A site made of β-strands, flanked by helices and loops, poses a double chemical problem. A binder has to replace the water around exposed backbone groups with hydrogen bonds of its own, while also accommodating the apolar, polar and charged side chains between them. The target here is PFQ25.10c, from Actinomycetes. All structures and outcomes below are computed, and none reflects a measured affinity.

The target sequence is: MLGWVAASRVSDRCAYAGVVEHSVYVHPGARGRGVASALLKALVDSTERAGIWTIQSGVFPENTASLAVHQRAGFRVIGTRERIGRHHGVWRNVVLVERRSPAIT

The starting design, an 87-residue minibinder, is: QSPFEDFVYMDENGNVVLDKKINKAFSKLRPNSKKSKKRAKKFLKLLKKEFGKKLDKKVFKSMKSHVKRKTGKEFLSARPSVLFLNN

Predicted complex (target, then binder):
């Protein structure tokens, strides 16, 4: 397995039924082979078929490769959540990325 | 209307694979449920069964972390996604 993508609905409330949060992972040995791009394309296709209108995720700002791959897949940066996490005494920013389906109006 | 297909992987040959059994087990994962831990265990056991020793330790650890986040009480959109590491 070179990588995986997974998504989950963010809420059981019907108003947010079309919103999912995703994660994507690429094995370090599979980098530079288009794995993340292909998995994100598969996620986008699957979400469109299921009537999901919004895909969102958080990305560490220093993960510029992830930000670039998401931007190429049609995600935009919504903003930075400043100091939202604290990991072993270290404050972490998180960039929120989001894709709104153009087909679901 | 089909359920949402919420787990997809790439095999060693570069094929994008959707497995109905794995997706069904993954779609049952819910946050803040009395059954969340049992369902998380069942999903992780299914992965080990389907891939066996061919499942890379780093790949499996990434899935465990994601499943723990998906079923935990304190984790929603605030946690960053895990992608491939920068060198």

In the starting model, the binder's first strand pairs with the backbone of target L2, G3, V5 and A7. Its third helix lies across target W4, S23 and Y25, and its C-terminal loop runs beside target V24 and G58. Each candidate is made from, and compared with, the best design so far, called the parent. Residues belong to the binder unless marked as the target's.

The candidate Y9->F/S81->I ranks about level with the parent. In the first strand, F9 meets target M1 and W4 just as tyrosine does. In the C-terminal loop, I81 gives up serine's hydrogen bonds to target H22 and S57 but keeps the backbone bond to target G58, which may explain the tolerance.

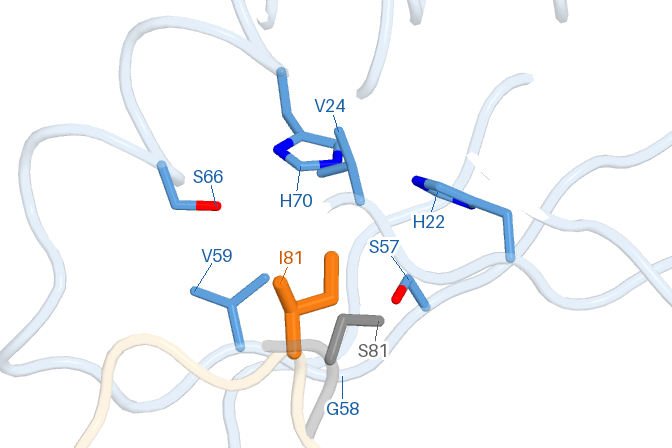
S81->I is shown with the old side chain in gray, the new one in orange, and target residues including H22, S57 and G58 in blue. The close-ups each come from a single predicted structure, whose polar contacts are dashed; the text counts only contacts that most of the models share.

With Y9->F/H66->A, predicted affinity is essentially unchanged. Position 9 again keeps its partners. In the third helix, alanine still touches target W4 but lacks histidine's contact with target A6 and its hydrogen bond to target S23. The imidazole therefore seems dispensable in this background.

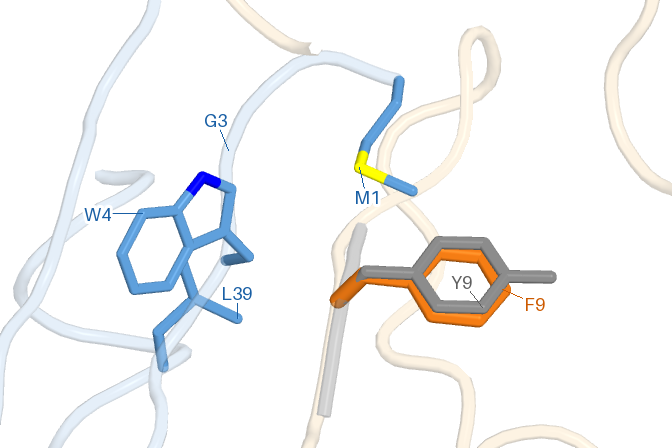
Y9->F is shown beside target M1, G3, W4 and L39.

The calculation is indifferent to F4->Y/A78->N. Loop residue F4 sits against target V20, T47, A50 and I52, and tyrosine retains these while reaching target A7 and hydrogen bonding to target S46. The new bond may only repay the cost of desolvating the hydroxyl. In the C-terminal loop, N78 rests on target I84 as alanine does.

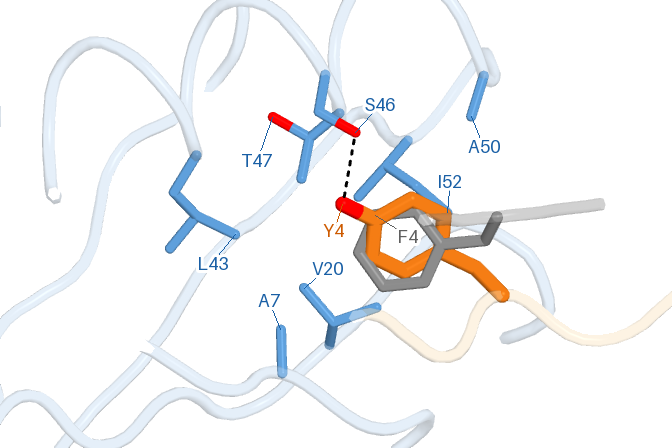
F4->Y is shown among target A7, V20, S46, T47, A50 and I52.

F26->I/L85->E is predicted to impair binding. In the first helix, F26 covers target A6, which isoleucine scarcely reaches, and F7 also loses that contact. Loop position 85 only grazes target R31 with either side chain. Looser packing around target A6 is a plausible cause, although the two replacements are not separated.

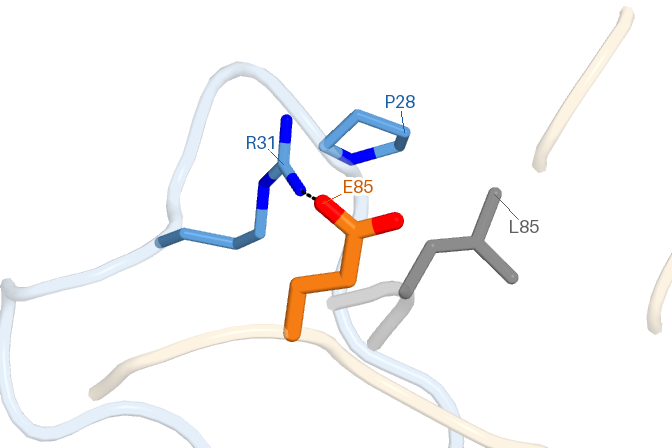
L85->E is shown near target P28 and R31.

F7->L/Y9->F ranks far better and becomes the parent. Both strand positions keep their partners, target W4 and A6 for residue 7 and target M1 and W4 for residue 9. Around them, M10 moves from target L2 to L39, K54 gains a backbone hydrogen bond to target M1, and K58 reaches target H27. Meanwhile M63 leaves target M1, and H66 loses its bond to target S23. Since Y9->F appears in two neutral pairs, the smaller leucine may be what lets the strand and helix settle around the target's tryptophan, but a joint effect cannot be excluded.

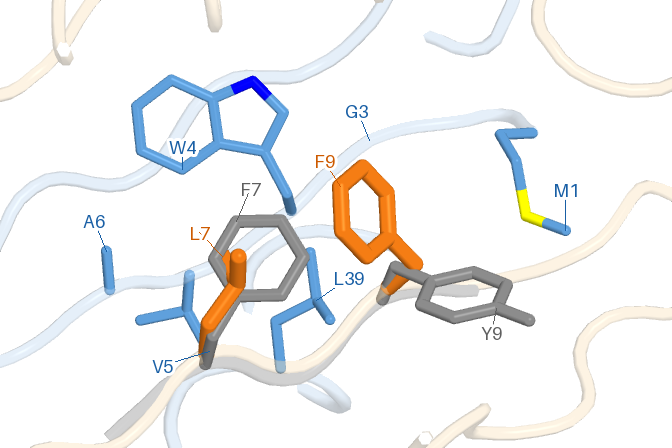
F7->L/Y9->F is shown against target M1, G3, W4, V5, A6 and L39.

The calculation disfavors E5->I/S62->I. Strand residue E5 hydrogen bonds to target S8 and forms a salt bridge with target R9, whereas isoleucine offers only a backbone bond to target S46. In the third helix, I62 stays against target W4 and Y25 but cannot reproduce serine's hydrogen bond to the tryptophan. The salt bridge from R69 to target E21 also disappears, so several polar losses probably contribute.

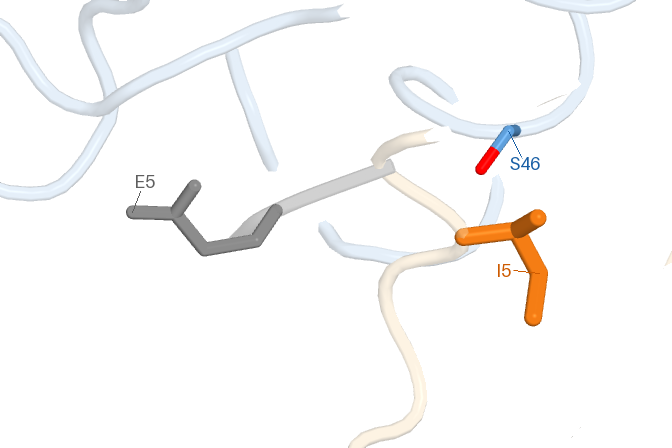
E5->I is shown near target S46, with the parent laid onto the candidate's pose.

S81->I/V82->A leaves the ranking much as it is. I81 lies along target E21, H22 and S23, keeping the backbone bond to target G58 but losing those to target S23 and V24. Alanine gives up valine's contacts with target V24, V59 and H70. The contacts do not explain why these losses in the loop cost so little.

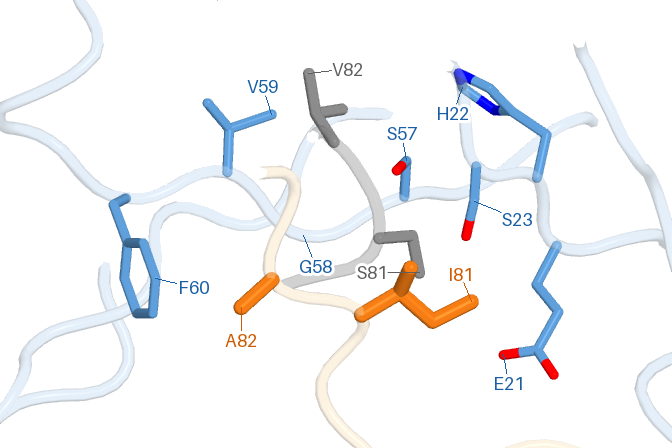
S81->I/V82->A is shown with target E21 to S23 and S57 to F60.

For D11->L/H66->P, predicted affinity is far lower. In the parent, strand residue D11 touches target M1, and H66 lies on target W4 and A6. The candidate cannot be placed reliably on the target, so its contacts are unknown. Proline lacks an amide hydrogen and may disrupt the third helix where alanine is tolerated, though leucine at position 11 could also contribute.

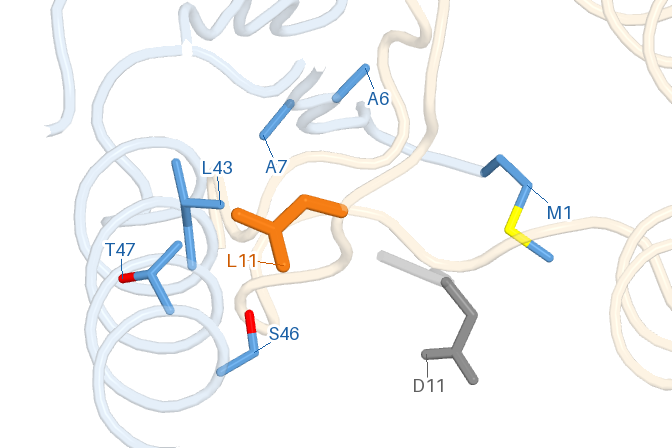
D11->L is shown with the candidate laid onto the parent's pose, along with target residues including M1, A6 and L43.

L76->Y/S77->R is neither favored nor disfavored. Tyrosine loses leucine's contacts with target E21 and Q56. Arginine loses serine's hydrogen bond to target R81 and merely brushes target E21, despite their opposite charges. This stretch of the C-terminal loop appears to contribute little.

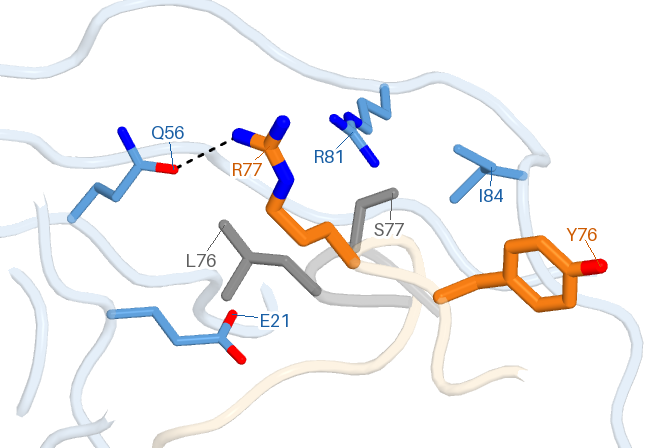
L76->Y/S77->R is shown near target E21, Q56, R81 and I84.

P80->D/L85->E has no clear effect on predicted binding. Proline nestles against target V59, F60 and V94, while aspartate leaves that apolar patch and only skims target R81. E85 finds no stable partner, and polar links to target E21 and R81 are lost elsewhere. The contacts alone would suggest a penalty, and its absence hints that F26->I, more than L85->E, accounts for the earlier decline.

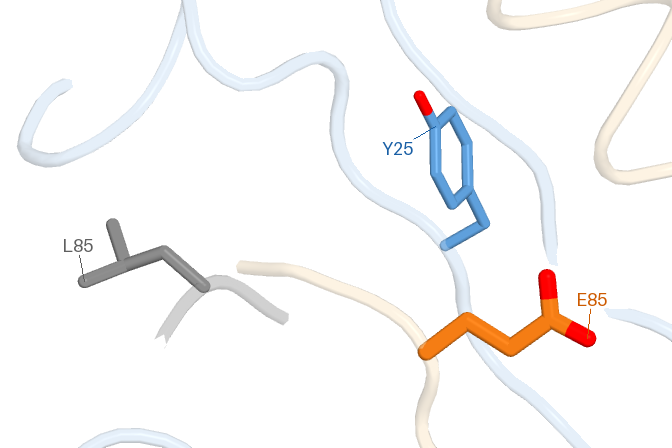
L85->E is shown near target Y25, with the parent superposed on the candidate's pose.

D56->L/F84->L ranks far worse. D56, in the loop before the third helix, hydrogen bonds to target H27, and F84 in the C-terminal loop leans on target V26. Neither leucine holds a lasting contact. K58 also releases target H27, while F9 and K54 lose their interactions with target M1. The aspartate may secure this whole corner of the interface, but its role is not isolated from that of the aromatic ring.

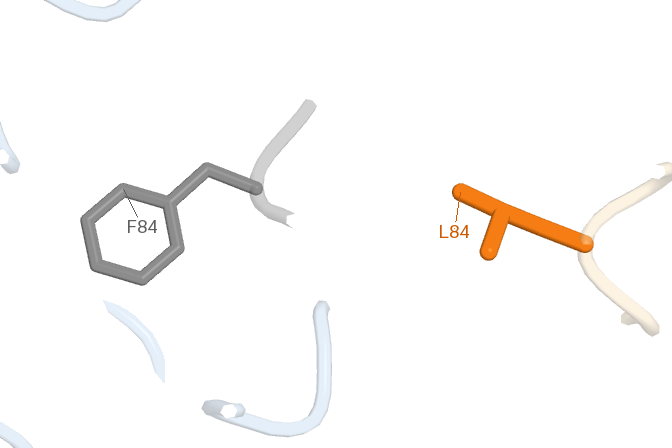
F84->L is shown with the parent laid onto the candidate's pose and no target residue close enough to draw.

L7->F/S62->T is strongly disfavored by the calculation. F7 still meets target W4 and A6, and T62 keeps the hydrogen bond to target W4 but no longer rests against it. The contacts gained with F7->L/Y9->F all vanish: M10 with target L39, K54 with target M1, and K58 with target H27. Because F9 remains, this reversal supports a preference for leucine at position 7, although the β-branched threonine may share responsibility.

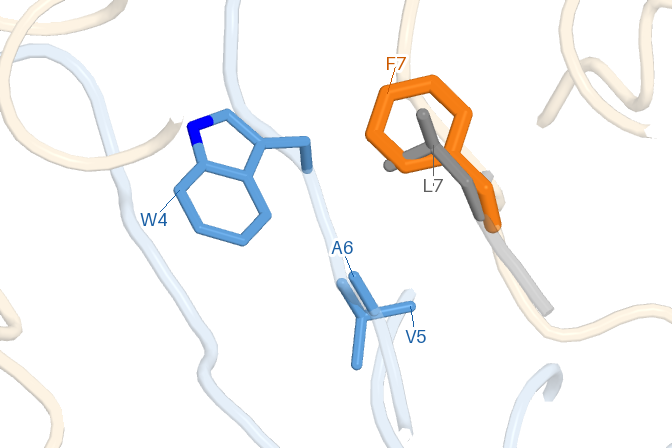
L7->F is shown beside target W4, V5 and A6.

D6->L/V16->L is predicted to improve binding, and both replacements are carried forward. In the first strand, position 6 keeps its backbone pairing with target A7 and trades a hydrogen bond to target S46 for apolar contact with target L43. In the second strand, valine's contact with target A42 gives way to glancing approaches to target A38, L39 and A42. Elsewhere, hydrogen bonds form from H66 to target S23 and from V82 to target G58, while M10 leaves target L39. Burial of L6 against the target helix is a reasonable explanation, but neither replacement is tested alone.

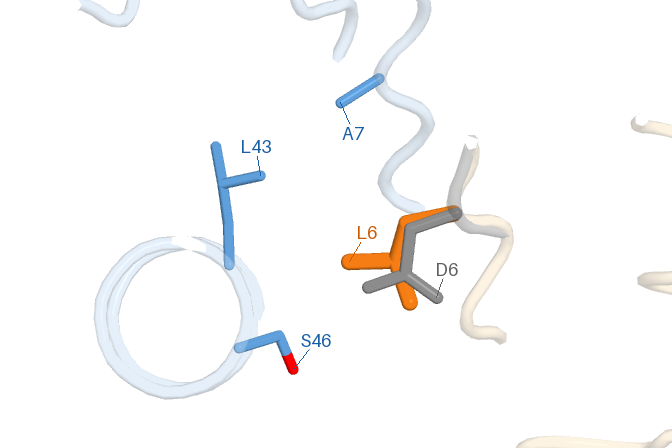
D6->L is shown with target A7, L43 and S46.

Predicted affinity is lower for F9->N/R69->V than for the new parent. Asparagine remains beside target M1 and W4 but offers them much less apolar surface than an aromatic ring. In the third helix, valine removes arginine's salt bridge to target E21. That bridge also disappears in some neutral candidates, which points tentatively to position 9.

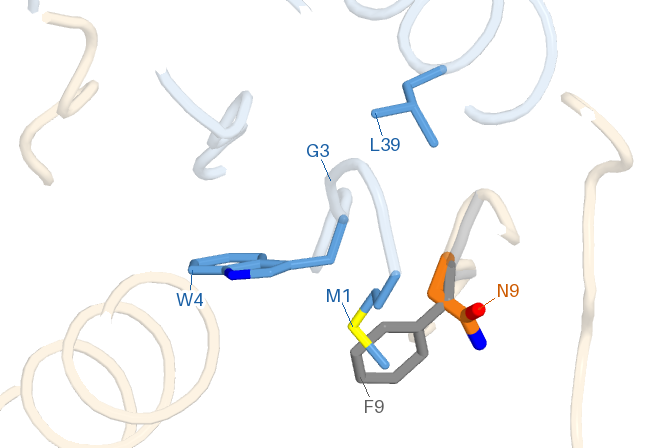
F9->N is shown against target M1, G3, W4 and L39.

L6->E/H66->Y ranks alongside the parent. Glutamate keeps the strand pairing and exchanges contact with target L43 for a hydrogen bond to target S46. Tyrosine covers target W4, A6 and S23, and bonds to target S8 in place of S23. Either the replacements offset each other or position 6 does not strictly need an apolar side chain.

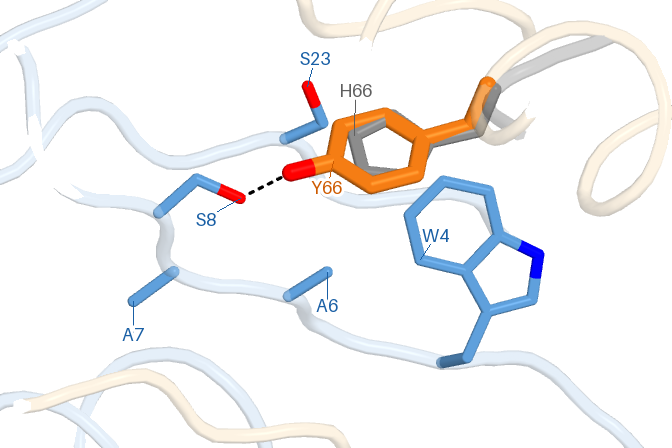
H66->Y is shown among target W4, A6, A7, S8 and S23.

The calculation makes little distinction between L76->M/S77->P and the parent. The original loop residues lie at the fringe of target R81, with L76 also near target E21, and neither new residue makes a persistent contact. Proline is presumably acceptable here because there is no helix to interrupt and little interface to lose.

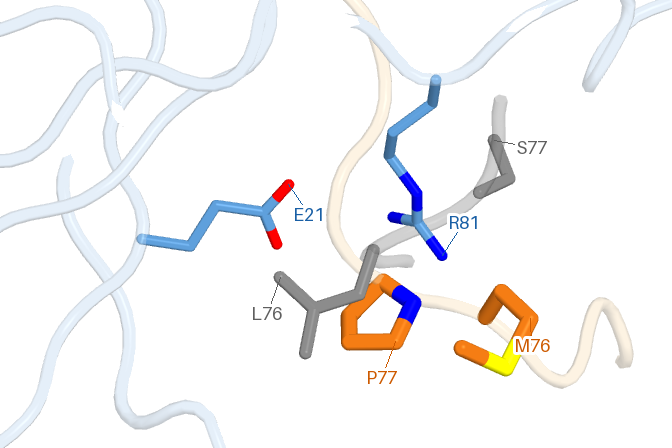
L76->M/S77->P is shown near target E21 and R81, with the parent superposed on the candidate's pose.

The best design overall carries D6->L/F7->L/Y9->F/V16->L. It ranks far better than the start, and its interface is modelled with confidence.

Its sequence is: QSPFELLVFMDENGNLVLDKKINKAFSKLRPNSKKSKKRAKKFLKLLKKEFGKKLDKKVFKSMKSHVKRKTGKEFLSARPSVLFLNN

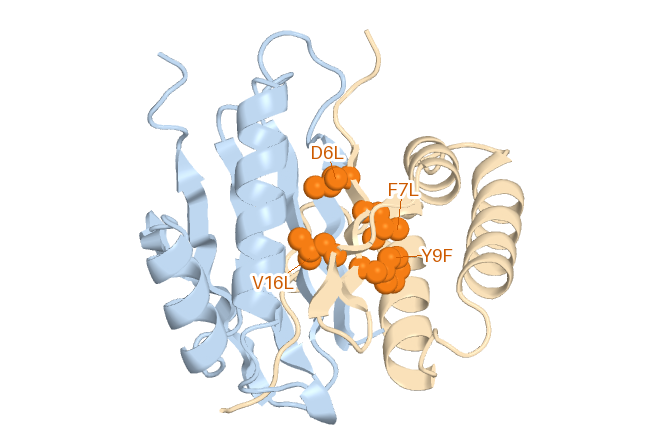
The whole final complex is shown with the target in pale blue, the binder in pale orange, and side chains that differ from the start as orange spheres.

The predictions favor a binder that pairs a strand with target L2 to A7 and surrounds target M1 and W4 with well-fitted apolar groups. Because the replacements come in pairs, individual preferences remain inferences. They point to leucine at position 7, an aromatic ring at 9, and phenylalanine at 26 over target A6, with a further gain from leucines at 6 and 16 together. The favored designs also retain F84 and specific polar partners: E5 for target S8, D56 for target H27, and the small S62 for target W4.

Positions 76 to 78 and 80 to 82 tolerate the replacements tried, and position 66 accepts alanine or tyrosine. The predictions argue against proline in the third helix, a return to phenylalanine at 7, a small polar residue at 9, and apolar side chains in place of the hydrogen-bonding groups at 5, 56 and 62.